# Side-chain choices for a minibinder against a SiaC family protein

A loop tyrosine stands out at this binding site, alongside helices that mix hydrophobic and acidic side chains. The target is a SiaC family regulatory phosphoprotein domain-containing protein from Cytophagales.

Target sequence: MQTLIIEPSAKSPKVNFDQQTGVLELFGKSIPENAHDLYMPLLQWLDEYVQMPAPNTVFLFKLSYFNSSSTEYILEIMKRLETMHGKGHRVEVKWFHDQDDEDMEQVGADFRMMLQLPIDMVVNEDDEDELPARW

Starting binder, 69 residues: SAQAERSYREATGLIAIKVRLIRRQGGKPDDFFDTAPEEYASMRARGVNVSFELFMEIARRVVREIENE

Predicted starting complex, target first:
Amino acid sequence: MQTLIIEPSAKSPKVNFDQQTGVLELFGKSIPENAHDLYMPLLQWLDEYVQMPAPNTVFLFKLSYFNSSSTEYILEIMKRLETMHGKGHRVEVKWFHDQDDEDMEQVGADFRMMLQLPIDMVVNEDDEDELPARW
Amino acid sequence: SAQAERSYREATGLIAIKVRLIRRQGGKPDDFFDTAPEEYASMRARGVNVSFELFMEIARRVVREIENE
């Protein structure tokens, strides 16, 4: 099946869902006015993908922010991954957050609590710590 | 009972996520109650079967927990 590529905008994330590698990526911010129109293509792609998934699937969740309406669709993505995992497929989620963003880390933990799905918390690399402020 | 436990966990997690999103936008956790009826209706529409009383009990607990962090 074709790779799903959607370019980011100020209010919508970059999407790169690749069946060949099993790497599924969301990056940026999700504050759409119409979350249904943004996310339904992703759910439709996933409904096809789960029928013939890659040997290993990893969902890279790299949103720095998302609004309330996006939450419901992110859960729907996670539930499809949970179903794959429950059928014995190798599936994991990597939930990326900044080190000082305790709320985003806890949001990832809340998804982990709701689901029987491996969700690993990953601290974003911090290019801002390159300052030699110790001197 | 198993379905009730899953509904409880899902309600708890969704409420916590929404409260944290409010705080990240500069709001206060108890601002959640301004839209709680709408959030409850949305949750029910997705098949999360909790009573409104249980939903509000969960919401009060979660708001309090997040306020105290």

The binder meets the target mainly through helix 1, with further contacts from helix 2. All structures and outcomes here come from computation, not measurement. Each candidate makes a substitution in the binder and is compared with the best design so far, on which it is built.

## Candidate 1

Q: How would Leu21Tyr change the binder's engagement with the target?

A: It greatly weakens predicted engagement. Leucine on helix 1 rests against target Phe66, whereas tyrosine lies along Tyr65, Asn67 and Ser68 of the same loop. Other contacts shift too, with binder Leu14 losing target Met114. The larger, more polar ring probably fits this spot poorly. Leucine stays.

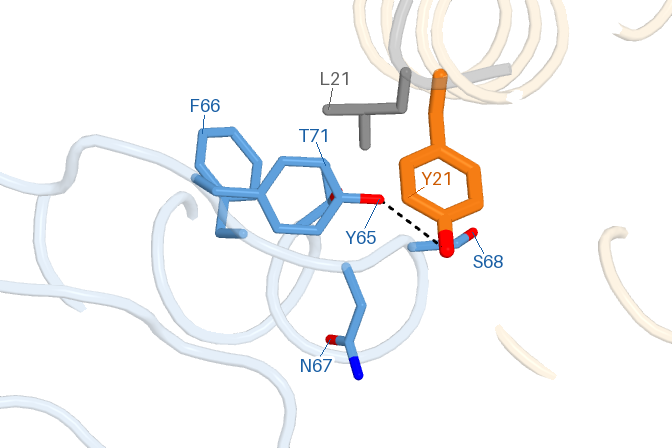
Leu21Tyr, with the old side chain gray, the new one orange, and target residues including Tyr65, Phe66 and Ser68 blue. These views use one predicted model apiece and draw its polar contacts as dashes; some don't hold up in repeat predictions, and the text doesn't count them.

## Candidate 2

Q: What would you expect if Glu10Ala were applied to the binder?

A: Expect much weaker binding. This helix 1 glutamate forms a salt bridge with target Lys79. Alanine loses it and only grazes target Met114, apparently too short to offer anything in exchange. Glutamate is retained.

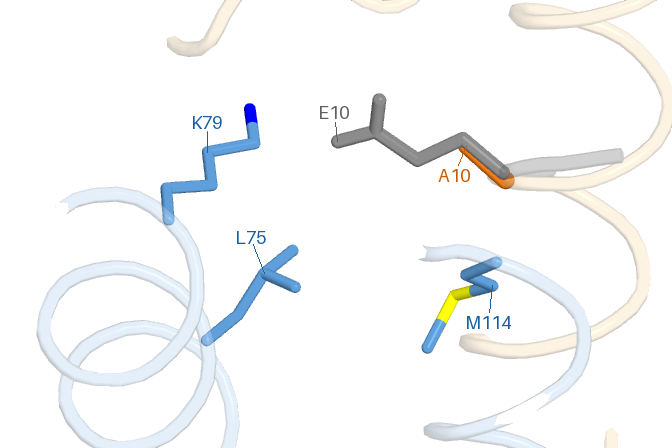
Glu10Ala beside target Leu75, Lys79 and Met114.

## Candidate 3

Q: Does Ile17Val favour binding or disfavour it?

A: Favours it, the prediction says. Isoleucine, midway along helix 1, contacts target Val107, Asp110 and Phe111. Valine keeps these and adds target Phe66 and Thr71. Being one carbon smaller may let it settle more snugly into this largely hydrophobic pocket. Val17 is carried forward.

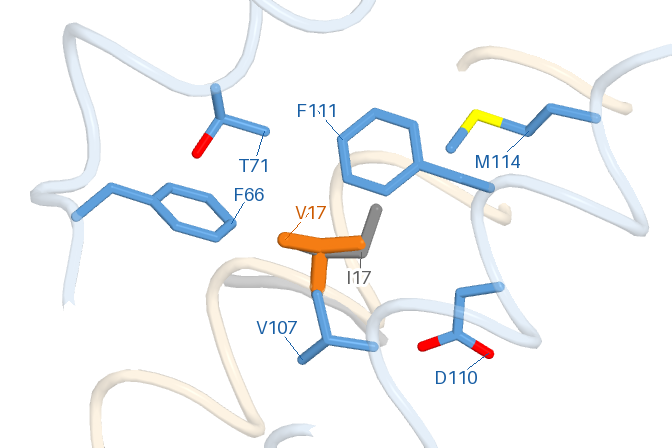
Ile17Val among target Phe66, Thr71, Val107, Asp110 and Phe111.

## Candidate 4

Q: How would Glu10Leu alter engagement?

A: It leaves modelled engagement about unchanged. The salt bridge goes, but leucine lies against target Leu75, Lys79 and Met114. Set beside the alanine result, this suggests that nonpolar contact can replace the charge pair if the side chain reaches far enough. Glutamate stays.

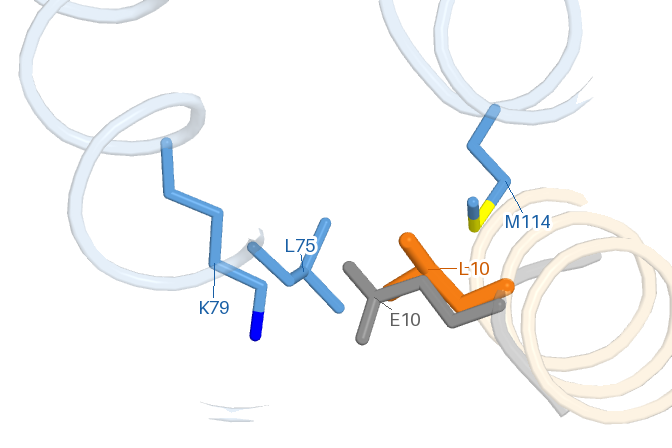
Glu10Leu with target Leu75, Lys79 and Met114.

## Candidate 5

Q: What would you expect from Arg9Lys?

A: Expect roughly unchanged binding. Arginine on helix 1 touches target Met113 and Met114; lysine keeps the positive charge but reaches only Met113. Elsewhere, binder Glu10 gains target Leu75, while binder Ser42 loses its hydrogen bond to target Glu72. These changes may offset each other, and arginine remains.

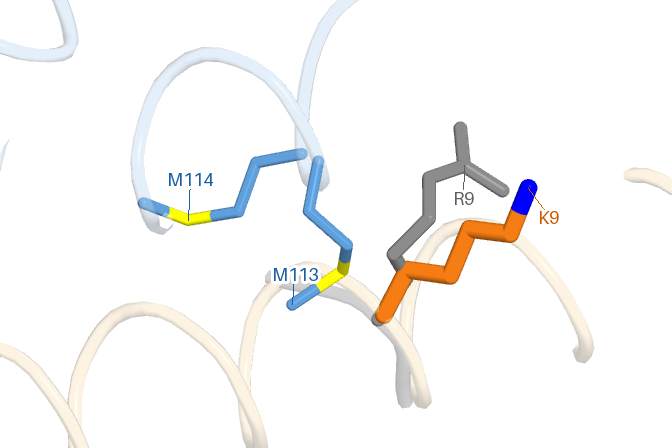
Arg9Lys next to target Met113 and Met114.

## Candidate 6

Q: Does Arg24Lys favour or disfavour binding?

A: It favours predicted binding. Both side chains, late in helix 1, form a salt bridge with target Asp101 and touch Asp103. Lysine gives up a hydrogen bond to the backbone of target Ser64 but nestles against target Tyr65 and Met104. Binder Leu21 also gains Tyr65, while binder Lys18 loses its bond to the target's Ser68 backbone. Closer packing around the slimmer tip plausibly outweighs the lost bonds. Lys24 is carried forward.

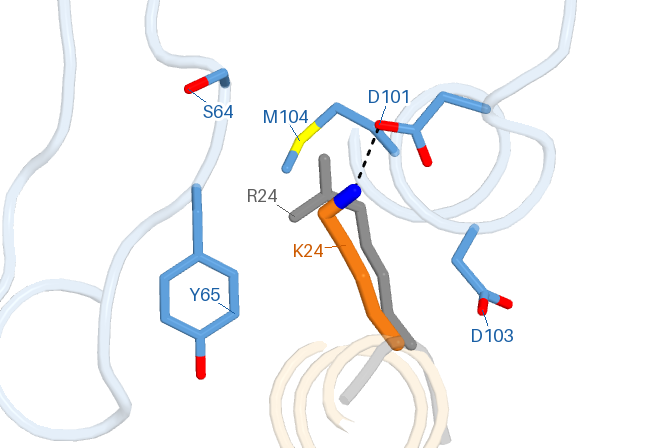
Arg24Lys among target Ser64, Tyr65, Asp101, Asp103 and Met104.

## Candidate 7

Q: How would Gly13Ser change engagement with the target?

A: It sharply weakens computed engagement. Glycine on helix 1 skims target Asp110, Met113 and Met114, and serine presses on Met114. The contacts alone do not explain so large a loss, though the helix may pass too close here to accommodate a polar side chain. Glycine stays.

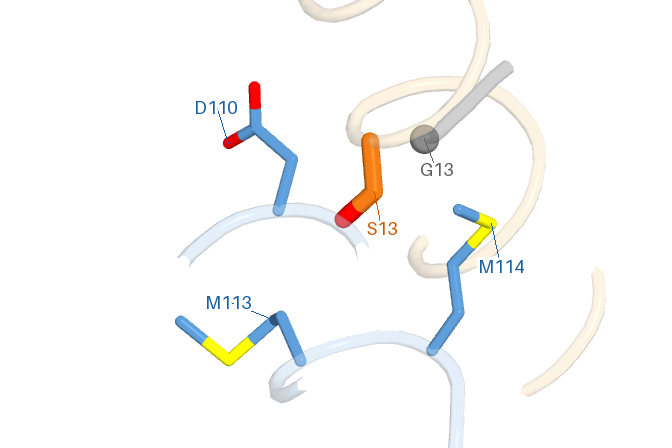
Gly13Ser facing target Asp110, Met113 and Met114.

## Candidate 8

Q: What would you expect if the binder carried Gln25Lys?

A: Expect much the same binding. Either side chain leans from helix 1 onto target Tyr65, so that contact may matter more than the group at the tip. Binder Arg6 also comes near the like-charged target Lys79. Glutamine is kept.

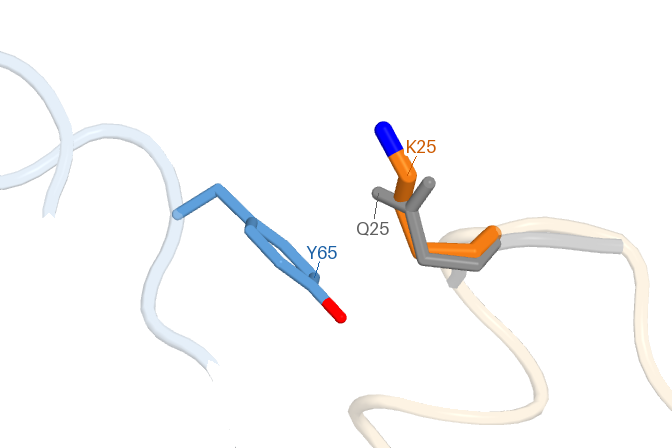
Gln25Lys beside target Tyr65.

## Candidate 9

Q: Does Arg46Leu favour binding or disfavour it?

A: Neither, the prediction suggests. Arginine on helix 2 lies against target Glu72 and Tyr73. Leucine trades Tyr73 for target Glu76, and binder Ser42 loses its hydrogen bond to Glu72. The positive charge seems dispensable despite the acidic neighbours. The substitution is not adopted.

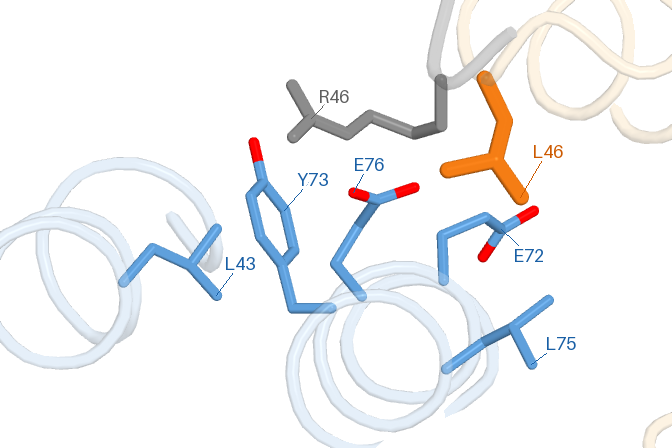
Arg46Leu near target Glu72, Tyr73 and Glu76.

## Candidate 10

Q: How would Val17Trp affect engagement?

A: It severely weakens predicted engagement. Valine fits among target Phe66, Thr71, Val107, Asp110 and Phe111. With tryptophan, the binder cannot be placed reliably, so its contacts are unknown. The bulky indole most likely overfills the pocket. Valine stays.

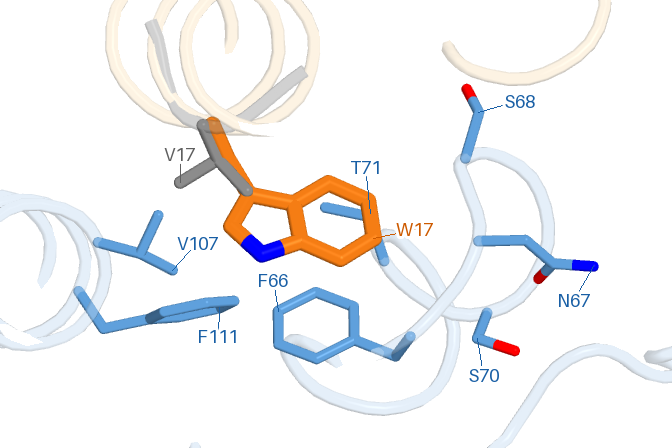
Val17Trp laid onto the earlier design's pose, among target residues including Phe66, Thr71, Val107 and Phe111.

## Candidate 11

Q: What would you expect of Arg46Tyr?

A: Expect little change in binding. Tyrosine preserves arginine's contacts with target Glu72 and Tyr73 and adds a hydrogen bond to Tyr73. That bond may merely repay the cost of taking a polar group out of water. The best design so far stands.

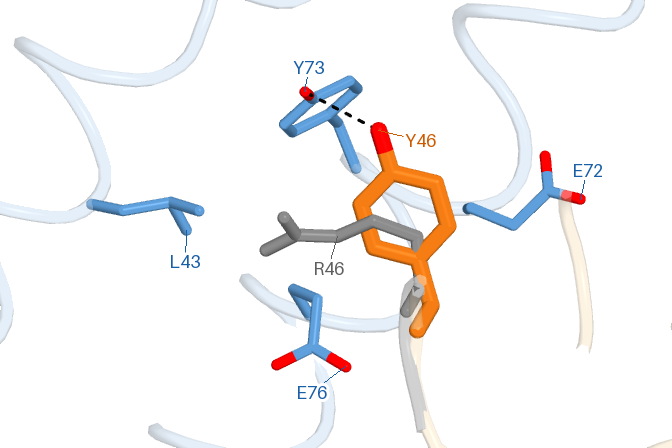
Arg46Tyr with target Glu72, Tyr73 and Glu76.

## Candidate 12

Q: Is Arg23Thr favourable or unfavourable for binding?

A: Neither, as modelled. Arginine on helix 1 forms a salt bridge with target Asp103, which threonine scarcely reaches. Meanwhile, binder Leu14 meets target Glu72 and binder Lys18 regains its bond to the target's Ser68 backbone, perhaps compensating. Arginine remains.

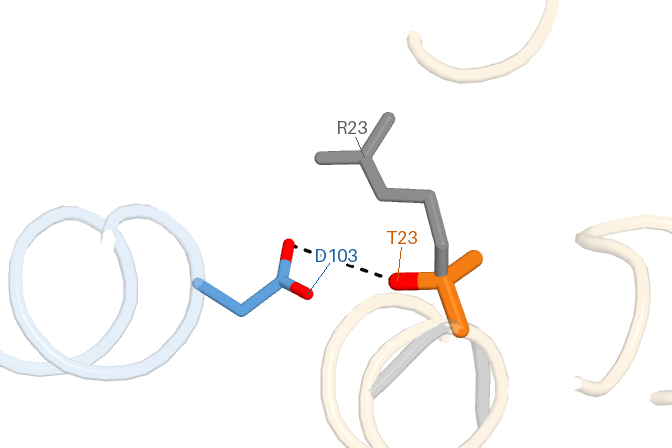
Arg23Thr opposite target Asp103.

## Candidate 13

Q: How would Arg6Val change the binder's engagement?

A: Predicted engagement stays about level. Arginine, early in helix 1, pairs with target Glu82, whereas valine finds no lasting partner. Binder Leu14 gains target Glu72, and binder Arg46 forms a salt bridge with target Glu76. The lost pair seems minor or easily offset. Valine is not carried forward here.

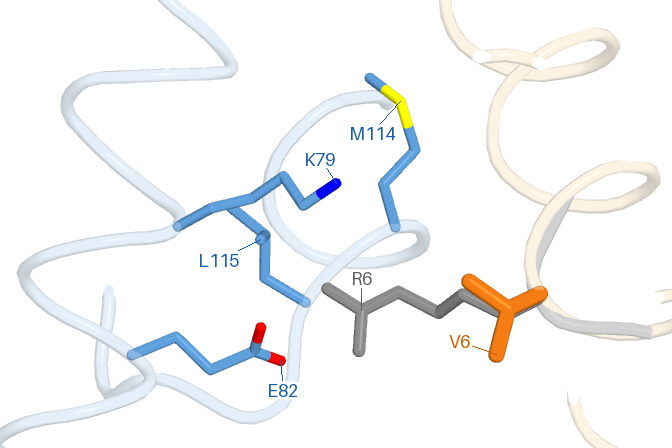
Arg6Val near target Lys79, Glu82, Met114 and Leu115.

## Candidate 14

Q: What would you expect if Arg46Phe were applied?

A: Expect stronger binding, probably. Phenylalanine keeps target Glu72 and Tyr73 and extends to Glu76. Leucine misses Tyr73 and tyrosine misses Glu76, so the benefit may come from a flat, nonpolar ring spanning the whole patch. Phe46 is carried forward.

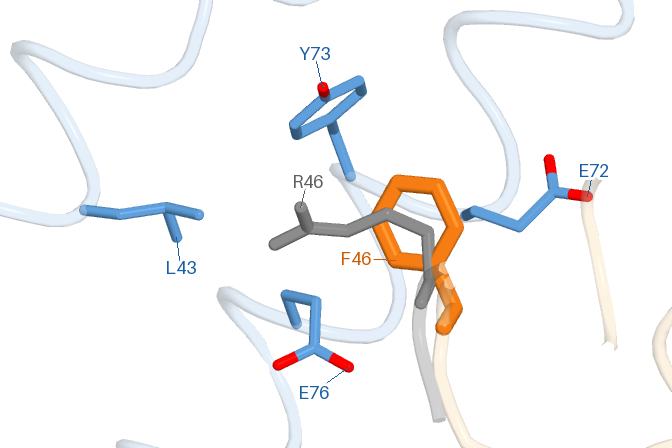
Arg46Phe beside target Glu72, Tyr73 and Glu76.

## Candidate 15

Q: Does Glu39Ser favour binding or disfavour it?

A: Neither, it seems from the prediction. Glutamate on helix 2 hydrogen-bonds to target Ser68 but sits near the similarly charged target Glu72. Serine only brushes them, so the lost bond and the relieved repulsion may cancel. Glutamate stays.

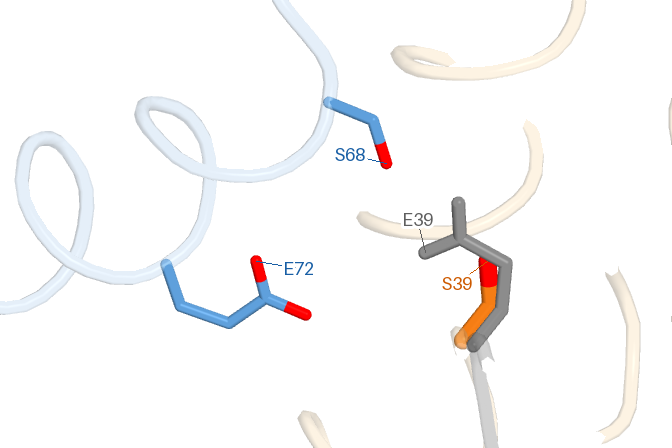
Glu39Ser with target Ser68 and Glu72.

## Candidate 16

Q: How would Arg6Gln alter engagement?

A: It leaves computed engagement roughly as it is. Arginine pairs with target Glu82 but lies near the positive target Lys79. Glutamine sheds both interactions and just grazes target Met114. As with valine, the position appears to contribute little overall. Arginine is retained.

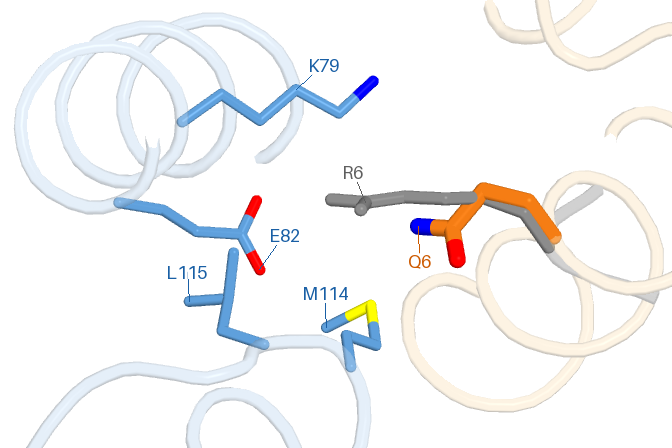
Arg6Gln near target Lys79, Glu82, Met114 and Leu115.

## What this target wants from a binder

The best design overall is candidate 14, carrying Ile17Val/Arg24Lys/Arg46Phe. Its interface is confidently modelled, and its predicted binding is far better than that of the starting design.

Final sequence: SAQAERSYREATGLIAVKVRLIRKQGGKPDDFFDTAPEEYASMRAFGVNVSFELFMEIARRVVREIENE

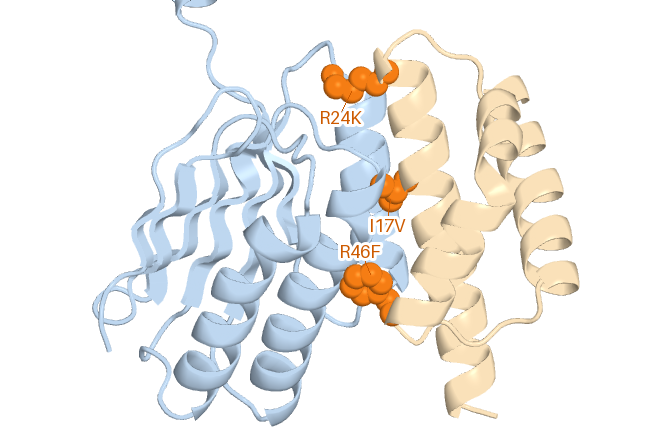
The whole final complex, with the target pale blue, the binder pale orange, and side chains that differ from the start as orange spheres.

The predictions favour a close fit along binder helix 1: glycine at 13, compact valine at 17 among target Phe66, Val107 and Phe111, and leucine at 21 against the target's Tyr65 and Phe66. Binder position 10 needs reach, supplied by either glutamate pairing with target Lys79 or leucine making nonpolar contact. At binder position 24, lysine is preferred to arginine, combining the salt bridge to target Asp101 with contact at Tyr65 and Met104. On helix 2, phenylalanine at 46 best suits the patch formed by target Glu72, Tyr73 and Glu76.

Binder positions 6, 9, 23, 25 and 39 tolerate the substitutions tried, even where a salt bridge disappears. The changes to avoid, on these predictions, are serine at 13, large aromatic rings at 17 or 21, and trimming position 10 to alanine.